We start with a nanobody of 119 residues, seated against the helices and neighbouring loops of its target, a pyrin domain-containing protein from Percomorphaceae.

Here is the target: MSSDPEEILLGILEDLGHEDFDNFQWYLWHDRVLEGFKSIPKSKLEGLDRKNTVDEMIQAYSIHTLKVTKMVLEKMKMMGLWEKHEKKIPKPEGKSWKHENLMMF

And here is the starting design: QVQLVESGGGLVQPGGSLRLSCAASGFTIGFYHMYWVRQAPGKGPEWLSHMYALVDATKYTDSVKGRFTISRDNAKNTLYLQMNSLKPDDTAVYYCVASSWRDRDRLYWGQGTQVTVSS

Modelled complex:
Amino acid sequence: MSSDPEEILLGILEDLGHEDFDNFQWYLWHDRVLEGFKSIPKSKLEGLDRKNTVDEMIQAYSIHTLKVTKMVLEKMKMMGLWEKHEKKIPKPEGKSWKHENLMMF
Amino acid sequence: QVQLVESGGGLVQPGGSLRLSCAASGFTIGFYHMYWVRQAPGKGPEWLSHMYALVDATKYTDSVKGRFTISRDNAKNTLYLQMNSLKPDDTAVYYCVASSWRDRDRLYWGQGTQVTVSS
């Protein structure tokens, strides 16, 4: 069953321990870590909880928010966490689900 | 400050097509869950289609699946409903509706646009 993309992202961040969540935010504010995407300034992210971090990512990345999430988890060597949640992502109606369709977000 | 303004309704013959537009202001359309809802005289609202926030995913009710297509243009901050193969039963006021993930009980409604399918 599909979940809303915002809740999928929140679930991912809630599965991160405190140190891993800090590292996740570190990747978001460092330039050139996320190829093709602008960093979010440290001043907007430091001290934020997980739910407000979701809001900042939505504002910065819009329809690419889950793609950026995947990219950060890849850098952190935590693709198992991504794979745990990715099957909940809503699919376009009438299209078969493919693992690689996440690249289209 | 959030506003949704529908347009493109009118009188059309059965079998015809119309394209409804919903211009959004005060928020970025891709951040919100967007819907088309219609209400025919004497009936309750019918939720026709859902465009998910953040992803390229949509849902349709059975009565319009295959005939109607929801889409959005992020550059114009506009939601669309392409309506094909229109039937007299499609006659209704059509509304654009938005909801956010943080407050799903709060819905933002447009004013509606009348669609009349008649010979």

Every structure and every verdict on binding here is a computed prediction, untested by experiment. Residues are numbered sequentially along each chain, not by an antibody scheme.

In the binder's CDR3, Trp101 lies against the target's Glu6, Leu10, Lys51, Val54, Asp55 and Ile58, while the binder's Arg102 and Arg104 pair with acidic side chains. CDR2 covers the target's Pro5 and Pro90, and CDR1 reaches its Glu6 and Ser62. We compare each mutation with the best binder so far, our working design.

We first change threonine 28 to asparagine, and the predicted bond with the target is about as strong as before. The pose shifts, but neither side chain makes steady contact from this CDR1 position, so we keep threonine.

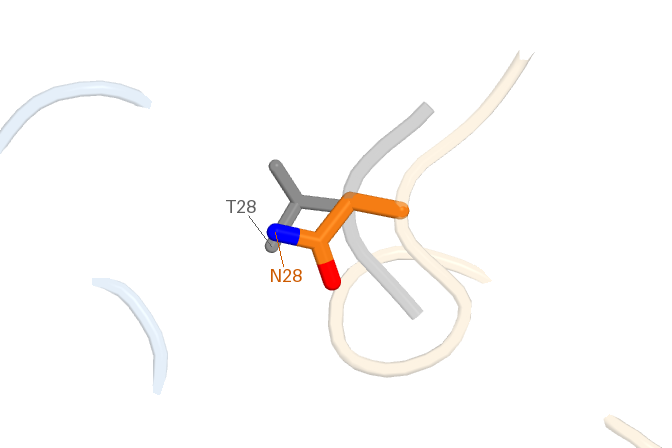
Threonine 28 to asparagine, with the old side chain gray and the new one orange; target residues, blue when shown, are too distant to appear. Throughout, dashed lines are the polar contacts of just the one model drawn; the text counts only contacts that most of the models share.

Changing aspartate 56 to glutamate is likely neutral for binding. In CDR2, aspartate only grazes the target's Pro92 and Phe105, and glutamate just Pro92. The charge is unchanged, little contact is at stake, and aspartate stays.

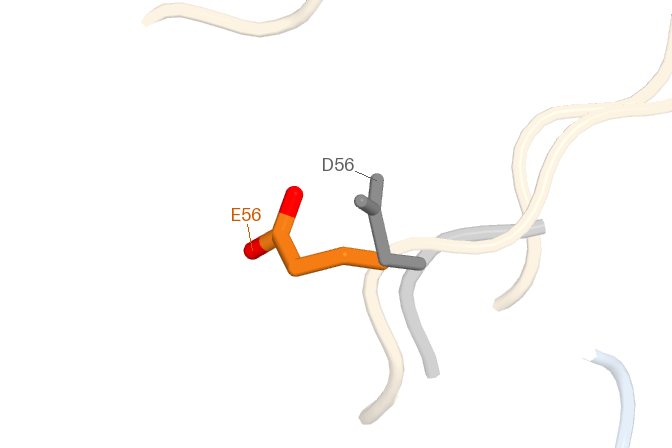
Aspartate 56 to glutamate, with no target residue near enough to draw.

With alanine 57 to tyrosine installed, we expect an inferior binder. This CDR2 alanine rests against the target's Pro90 and Lys91, and with tyrosine no reliable pose emerges. Perhaps a ring is too much for a spot that suits a methyl group.

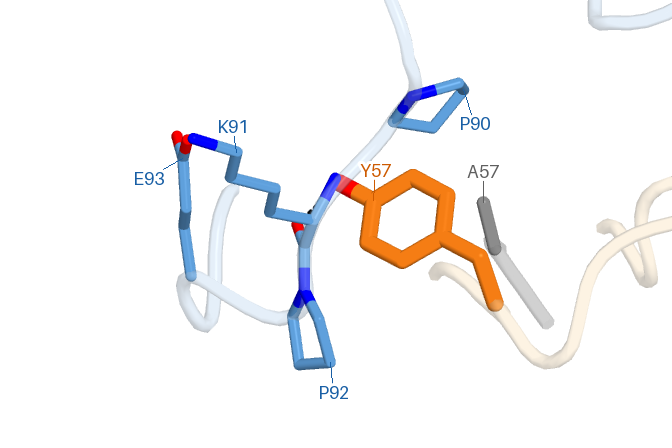
Alanine 57 to tyrosine, beside the target's Pro90 through Glu93.

When we take leucine 54 to methionine, the modelled grip loosens. Leucine sits in CDR2 against the target's Pro5, Glu6 and Ile58, whereas the new design cannot be placed with confidence. Both side chains are hydrophobic, so leucine's branched shape may matter.

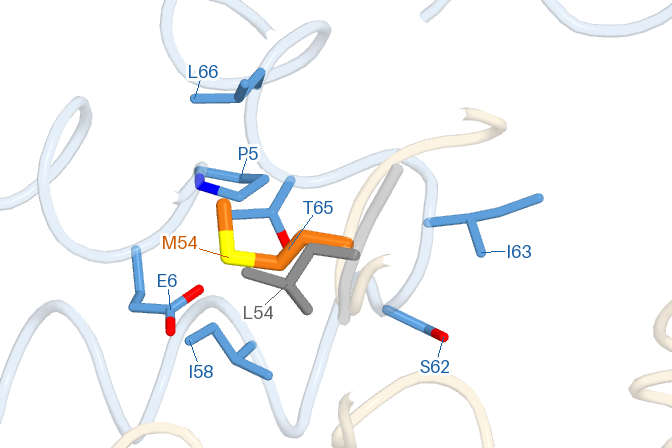
Leucine 54 to methionine, near the target's Pro5, Glu6 and Ile58.

Arginine 102 to lysine is predicted to render the binder far less sticky. Arginine forms a salt bridge with the target's Asp55, hydrogen-bonds to Asn52 and lies along Lys51 despite their like charges. Lysine keeps the charge but yields no dependable pose, suggesting a need for arginine's flat, hydrogen-bonding guanidinium group.

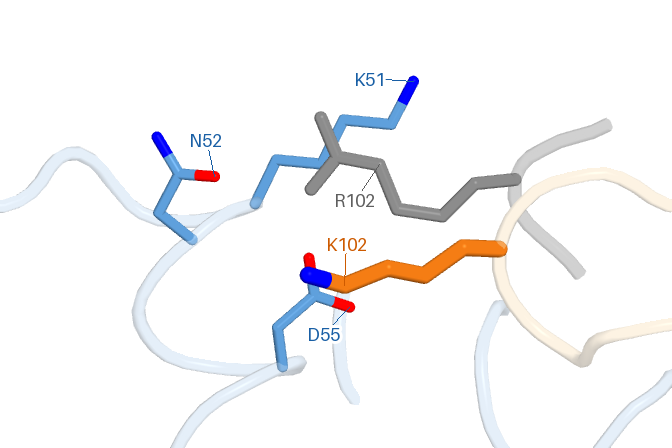
Arginine 102 to lysine, laid onto the earlier pose beside the target's Lys51, Asn52 and Asp55.

In the histidine 33 to serine design, the computed bond is stronger than in the working design. Histidine, in CDR1, contacts the target's Asp4 and hydrogen-bonds to Glu6; serine merely brushes Asp4. The binder's Tyr52 gains the target's Pro5, while its Trp101 loses the target's Ile58. Its Arg102 loses packing against the target's Asp55 but escapes the nearby charge of Lys51. A smaller residue may let the neighbours settle differently, and we carry serine forward.

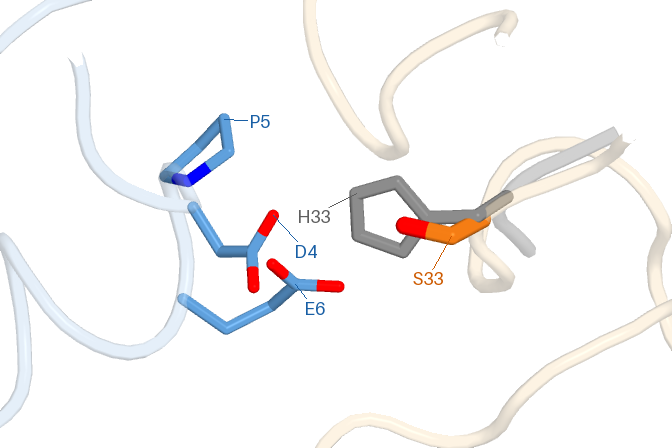
Histidine 33 to serine, with the target's Asp4, Pro5 and Glu6.

Alanine 53 to glutamate is likely very detrimental to binding. This CDR2 alanine lightly touches the target's Pro5 and Glu6, and glutamate leaves the pose uncertain. Extra bulk is a plausible cause, perhaps aggravated by putting one acid beside another.

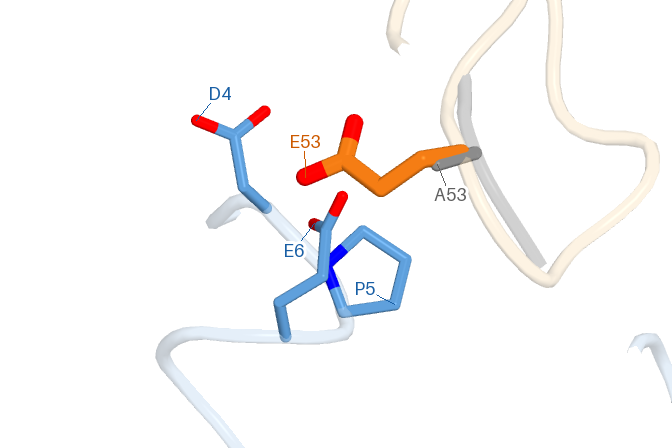
Alanine 53 to glutamate, laid onto the earlier pose by the target's Asp4, Pro5 and Glu6.

With leucine 54 to tyrosine in place, the binder is expected to prove far inferior. Leucine's fit against the target's Pro5, Glu6 and Ile58 gives way to no convincing arrangement, possibly because the rigid ring cannot fit there.

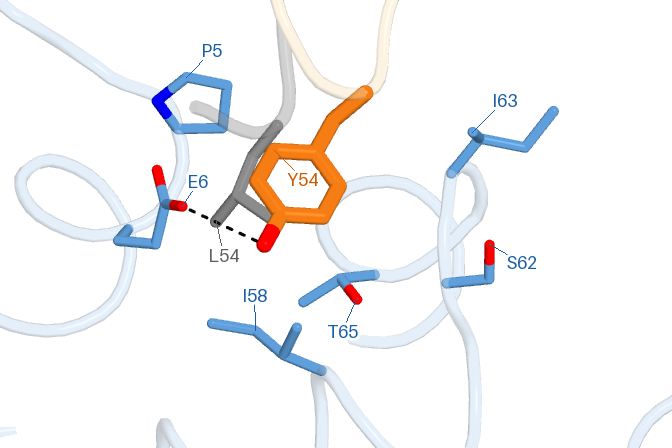
Leucine 54 to tyrosine, among the target's Pro5, Glu6, Ile58 and Thr65.

Going from tryptophan 101 to phenylalanine loosens the predicted grip. Tryptophan spans the target's Glu6, Leu10, Lys51 and Val54 and hydrogen-bonds to Asp55. Phenylalanine has less surface and no side-chain donor, which may explain why its pose is unresolved.

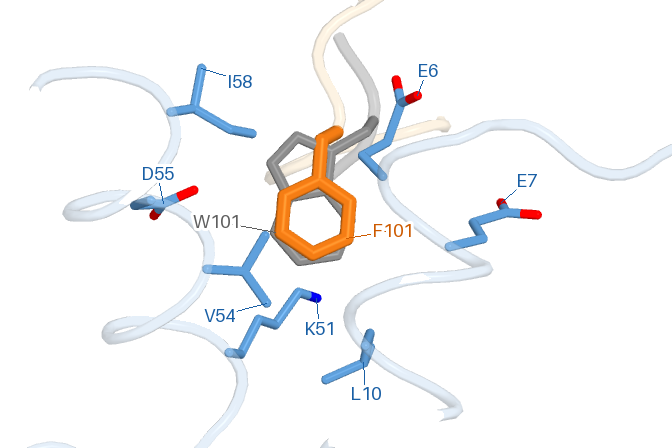
Tryptophan 101 to phenylalanine, with the target's Leu10, Lys51, Val54 and Asp55.

Threonine 58 to alanine makes the modelled binder stickier. This CDR2 threonine skims the target's Lys91 and Glu93, and alanine only Glu93. Elsewhere, the binder's Tyr52 and Val55 pick up the target's Asp4 and Pro90, respectively. Yet its Lys65 loses a salt bridge to the target's Glu93, and its Arg102 again nears the target's positive Lys51. These mixed changes offer no clear explanation, but alanine joins the working design.

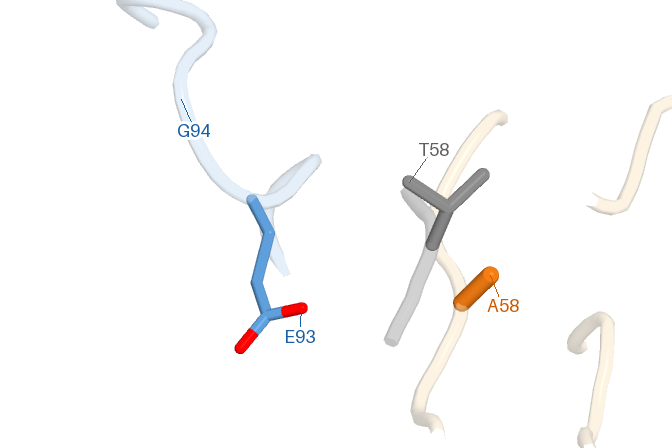
Threonine 58 to alanine, near the target's Glu93 and Gly94.

In the alanine 53 to tyrosine design, the predicted bond is far weaker. Where alanine just reaches the target's Pro5 and Glu6, tyrosine gives no trustworthy pose. Since tyrosine is uncharged, size looks like the problem it shares with glutamate.

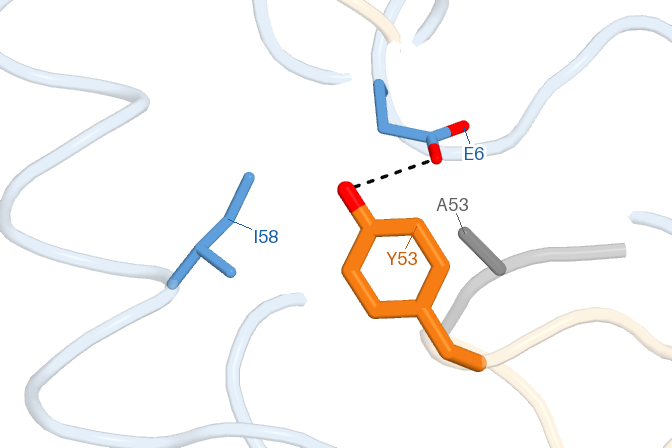
Alanine 53 to tyrosine, with the target's Glu6 and Ile58.

Arginine 102 to glutamine is likely to harm binding severely. Glutamine still touches the target's Lys51 and hydrogen-bonds to Asp55, but the salt bridge and the bond to Asn52 disappear. The binder's Tyr52 also leaves the target's Asp4. A neutral donor apparently cannot replace the charged one.

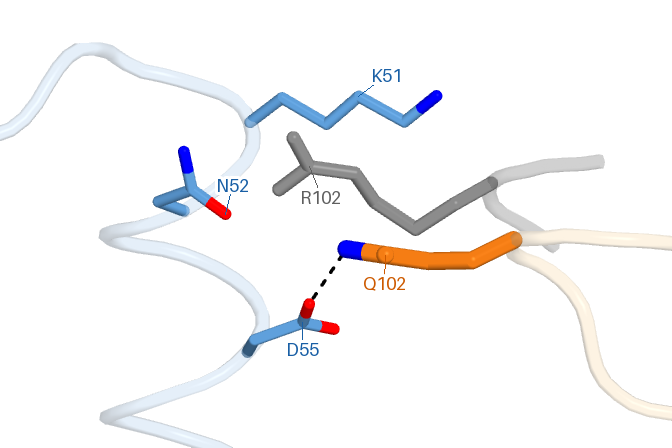
Arginine 102 to glutamine, beside the target's Lys51, Asn52 and Asp55.

With alanine 57 to methionine installed, we expect a much poorer binder. Methionine keeps the target's Pro90 and Lys91 and adds Pro92. However, the binder's Tyr52 loses the target's Pro5, and its Arg104 loses a salt bridge to the target's Glu6. Those costs seem to outweigh both the added contact and the easing of like charges at the binder's Arg102.

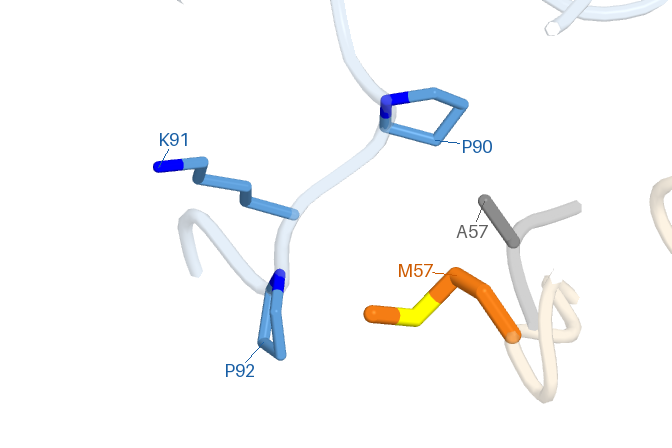
Alanine 57 to methionine, with the target's Pro90, Lys91 and Pro92.

On changing alanine 53 to asparagine, the computed grip loosens sharply. Asparagine turns a faint contact with the target's Glu6 into a hydrogen bond, but the pose moves, and the binder's Phe31 and Tyr52 lose the target's Ser62 and Asp4, respectively. Even modest growth here appears to displace the binder.

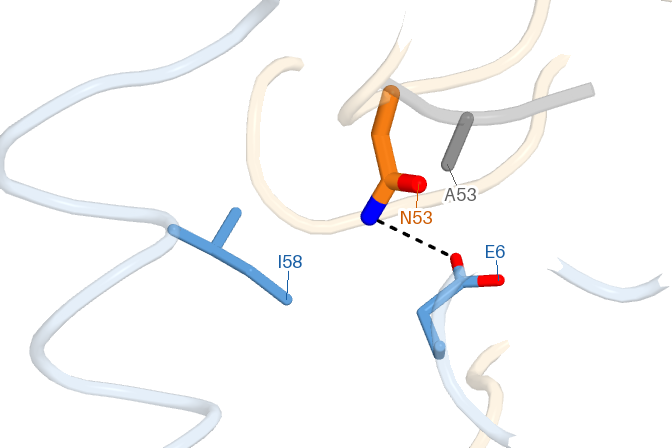
Alanine 53 to asparagine, near the target's Glu6 and Ile58.

Alanine 57 to tryptophan leaves the binder far less sticky in the prediction. Tryptophan retains alanine's contacts, adds the target's Pro92 and hydrogen-bonds to the backbone of Pro90. But the binder shifts, and its Val55 comes off that same proline. Again, local gains seem to disturb the wider fit.

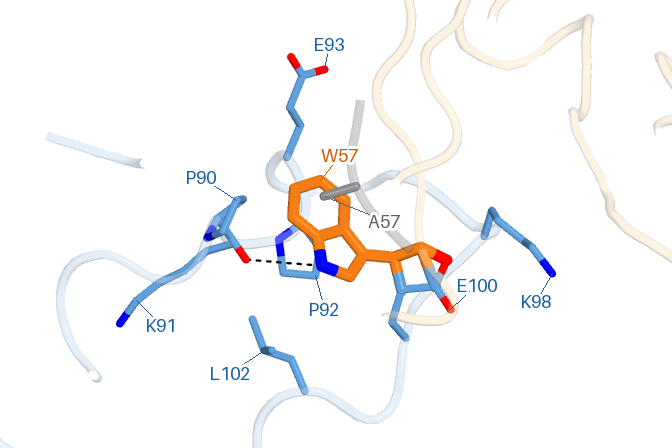
Alanine 57 to tryptophan, alongside the target's Pro90 through Glu93.

For arginine 102 to tryptophan, the modelled bond is much weaker than in the working design. No credible pose replaces arginine's links to the target's Asn52 and Asp55, and a bulky, neutral indole could not supply the salt bridge.

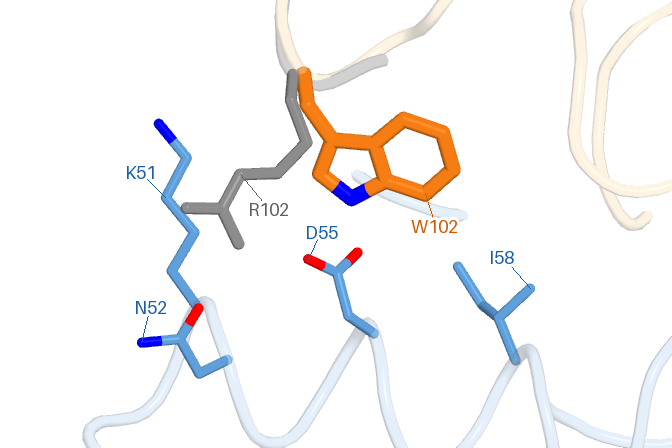
Arginine 102 to tryptophan, laid onto the earlier pose with the target's Lys51, Asn52 and Asp55.

Leucine 54 to histidine is likely highly damaging to binding. We exchange leucine's contacts with the target's Pro5, Glu6 and Ile58 for an uncertain placement. A polar ring probably matches neither the shape nor the largely greasy character of this patch.

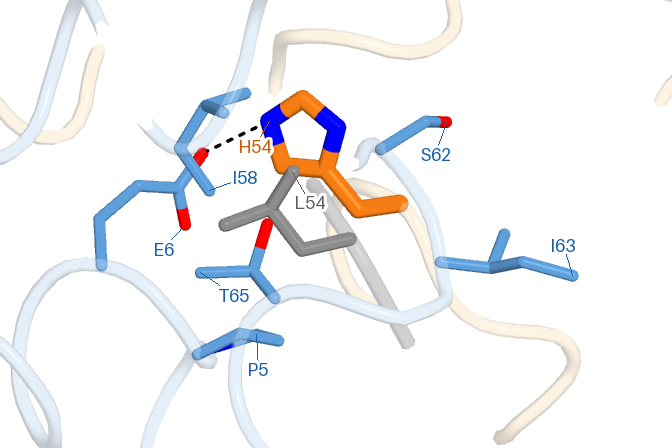
Leucine 54 to histidine, with the target's Pro5, Glu6 and Ile58.

With phenylalanine 31 to asparagine installed, the binder is predicted to be far superior. In CDR1, phenylalanine leans on the target's Ile58, Gln59 and Ser62. Asparagine gives up Gln59, keeps the others and hydrogen-bonds to Ser62. The binder's Leu54 now reaches the target's Thr65, and its framework Asn74 the target's Ile63, although the Asp4 and Pro90 contacts gained with the binder's Ala58 lapse. A compact amide may suit the serine and let this side nestle closer. We keep it.

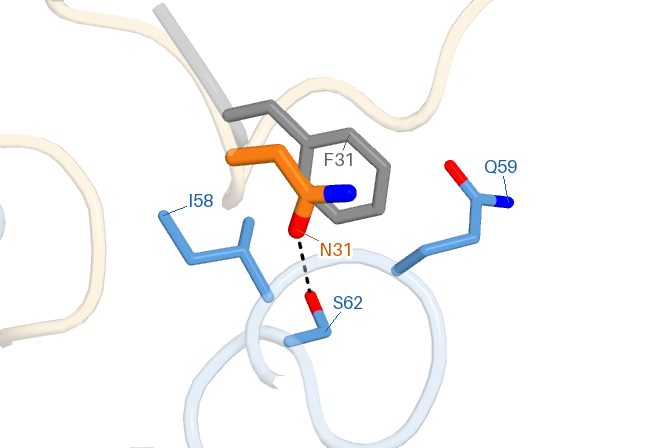
Phenylalanine 31 to asparagine, beside the target's Ile58, Gln59 and Ser62.

When we change tyrosine 52 to methionine, the expected grip loosens. This CDR2 tyrosine touches the target's Pro5 and Pro90; methionine holds only Pro90. The pose slides, and the binder's Leu54 loses the target's Thr65. Aromatic rings stack well against proline, which may be tyrosine's advantage.

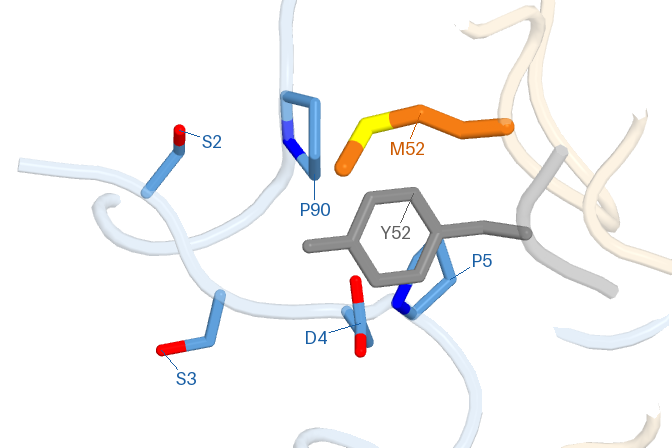
Tyrosine 52 to methionine, with the target's Asp4, Pro5 and Pro90.

Our best design therefore combines histidine 33 to serine, threonine 58 to alanine and phenylalanine 31 to asparagine. Its interface is confidently modelled, and it is predicted to bind far better than the start.

Here is its sequence: QVQLVESGGGLVQPGGSLRLSCAASGFTIGNYSMYWVRQAPGKGPEWLSHMYALVDAAKYTDSVKGRFTISRDNAKNTLYLQMNSLKPDDTAVYYCVASSWRDRDRLYWGQGTQVTVSS

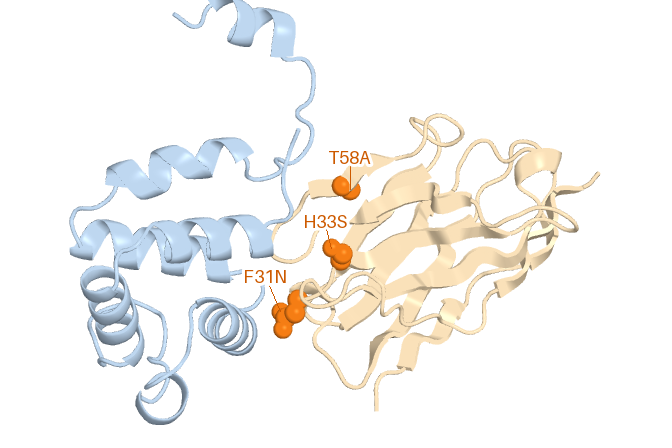
The final complex, with the target pale blue, the binder pale orange and the mutated side chains as orange spheres.

So what does this target want? In the binder's CDR3, the predictions favor tryptophan at 101, spread over the target's helices, and arginine at 102, engaging the target's Asn52 and Asp55. The binder's Arg104, never varied, pairs with the target's acidic Asp4 and Glu6. In CDR2 they favor an aromatic ring at 52 against the target's prolines, and branched, hydrophobic leucine at 54. They also prefer a compact hydrogen-bonding residue at binder position 31 and small side chains at 33 and 58. They disfavor enlarging the binder's Ala53 or Ala57, putting rings at 54, or relying on charge alone at 102. A new contact, the predictions suggest, is worth little if it unsettles the rest of the interface.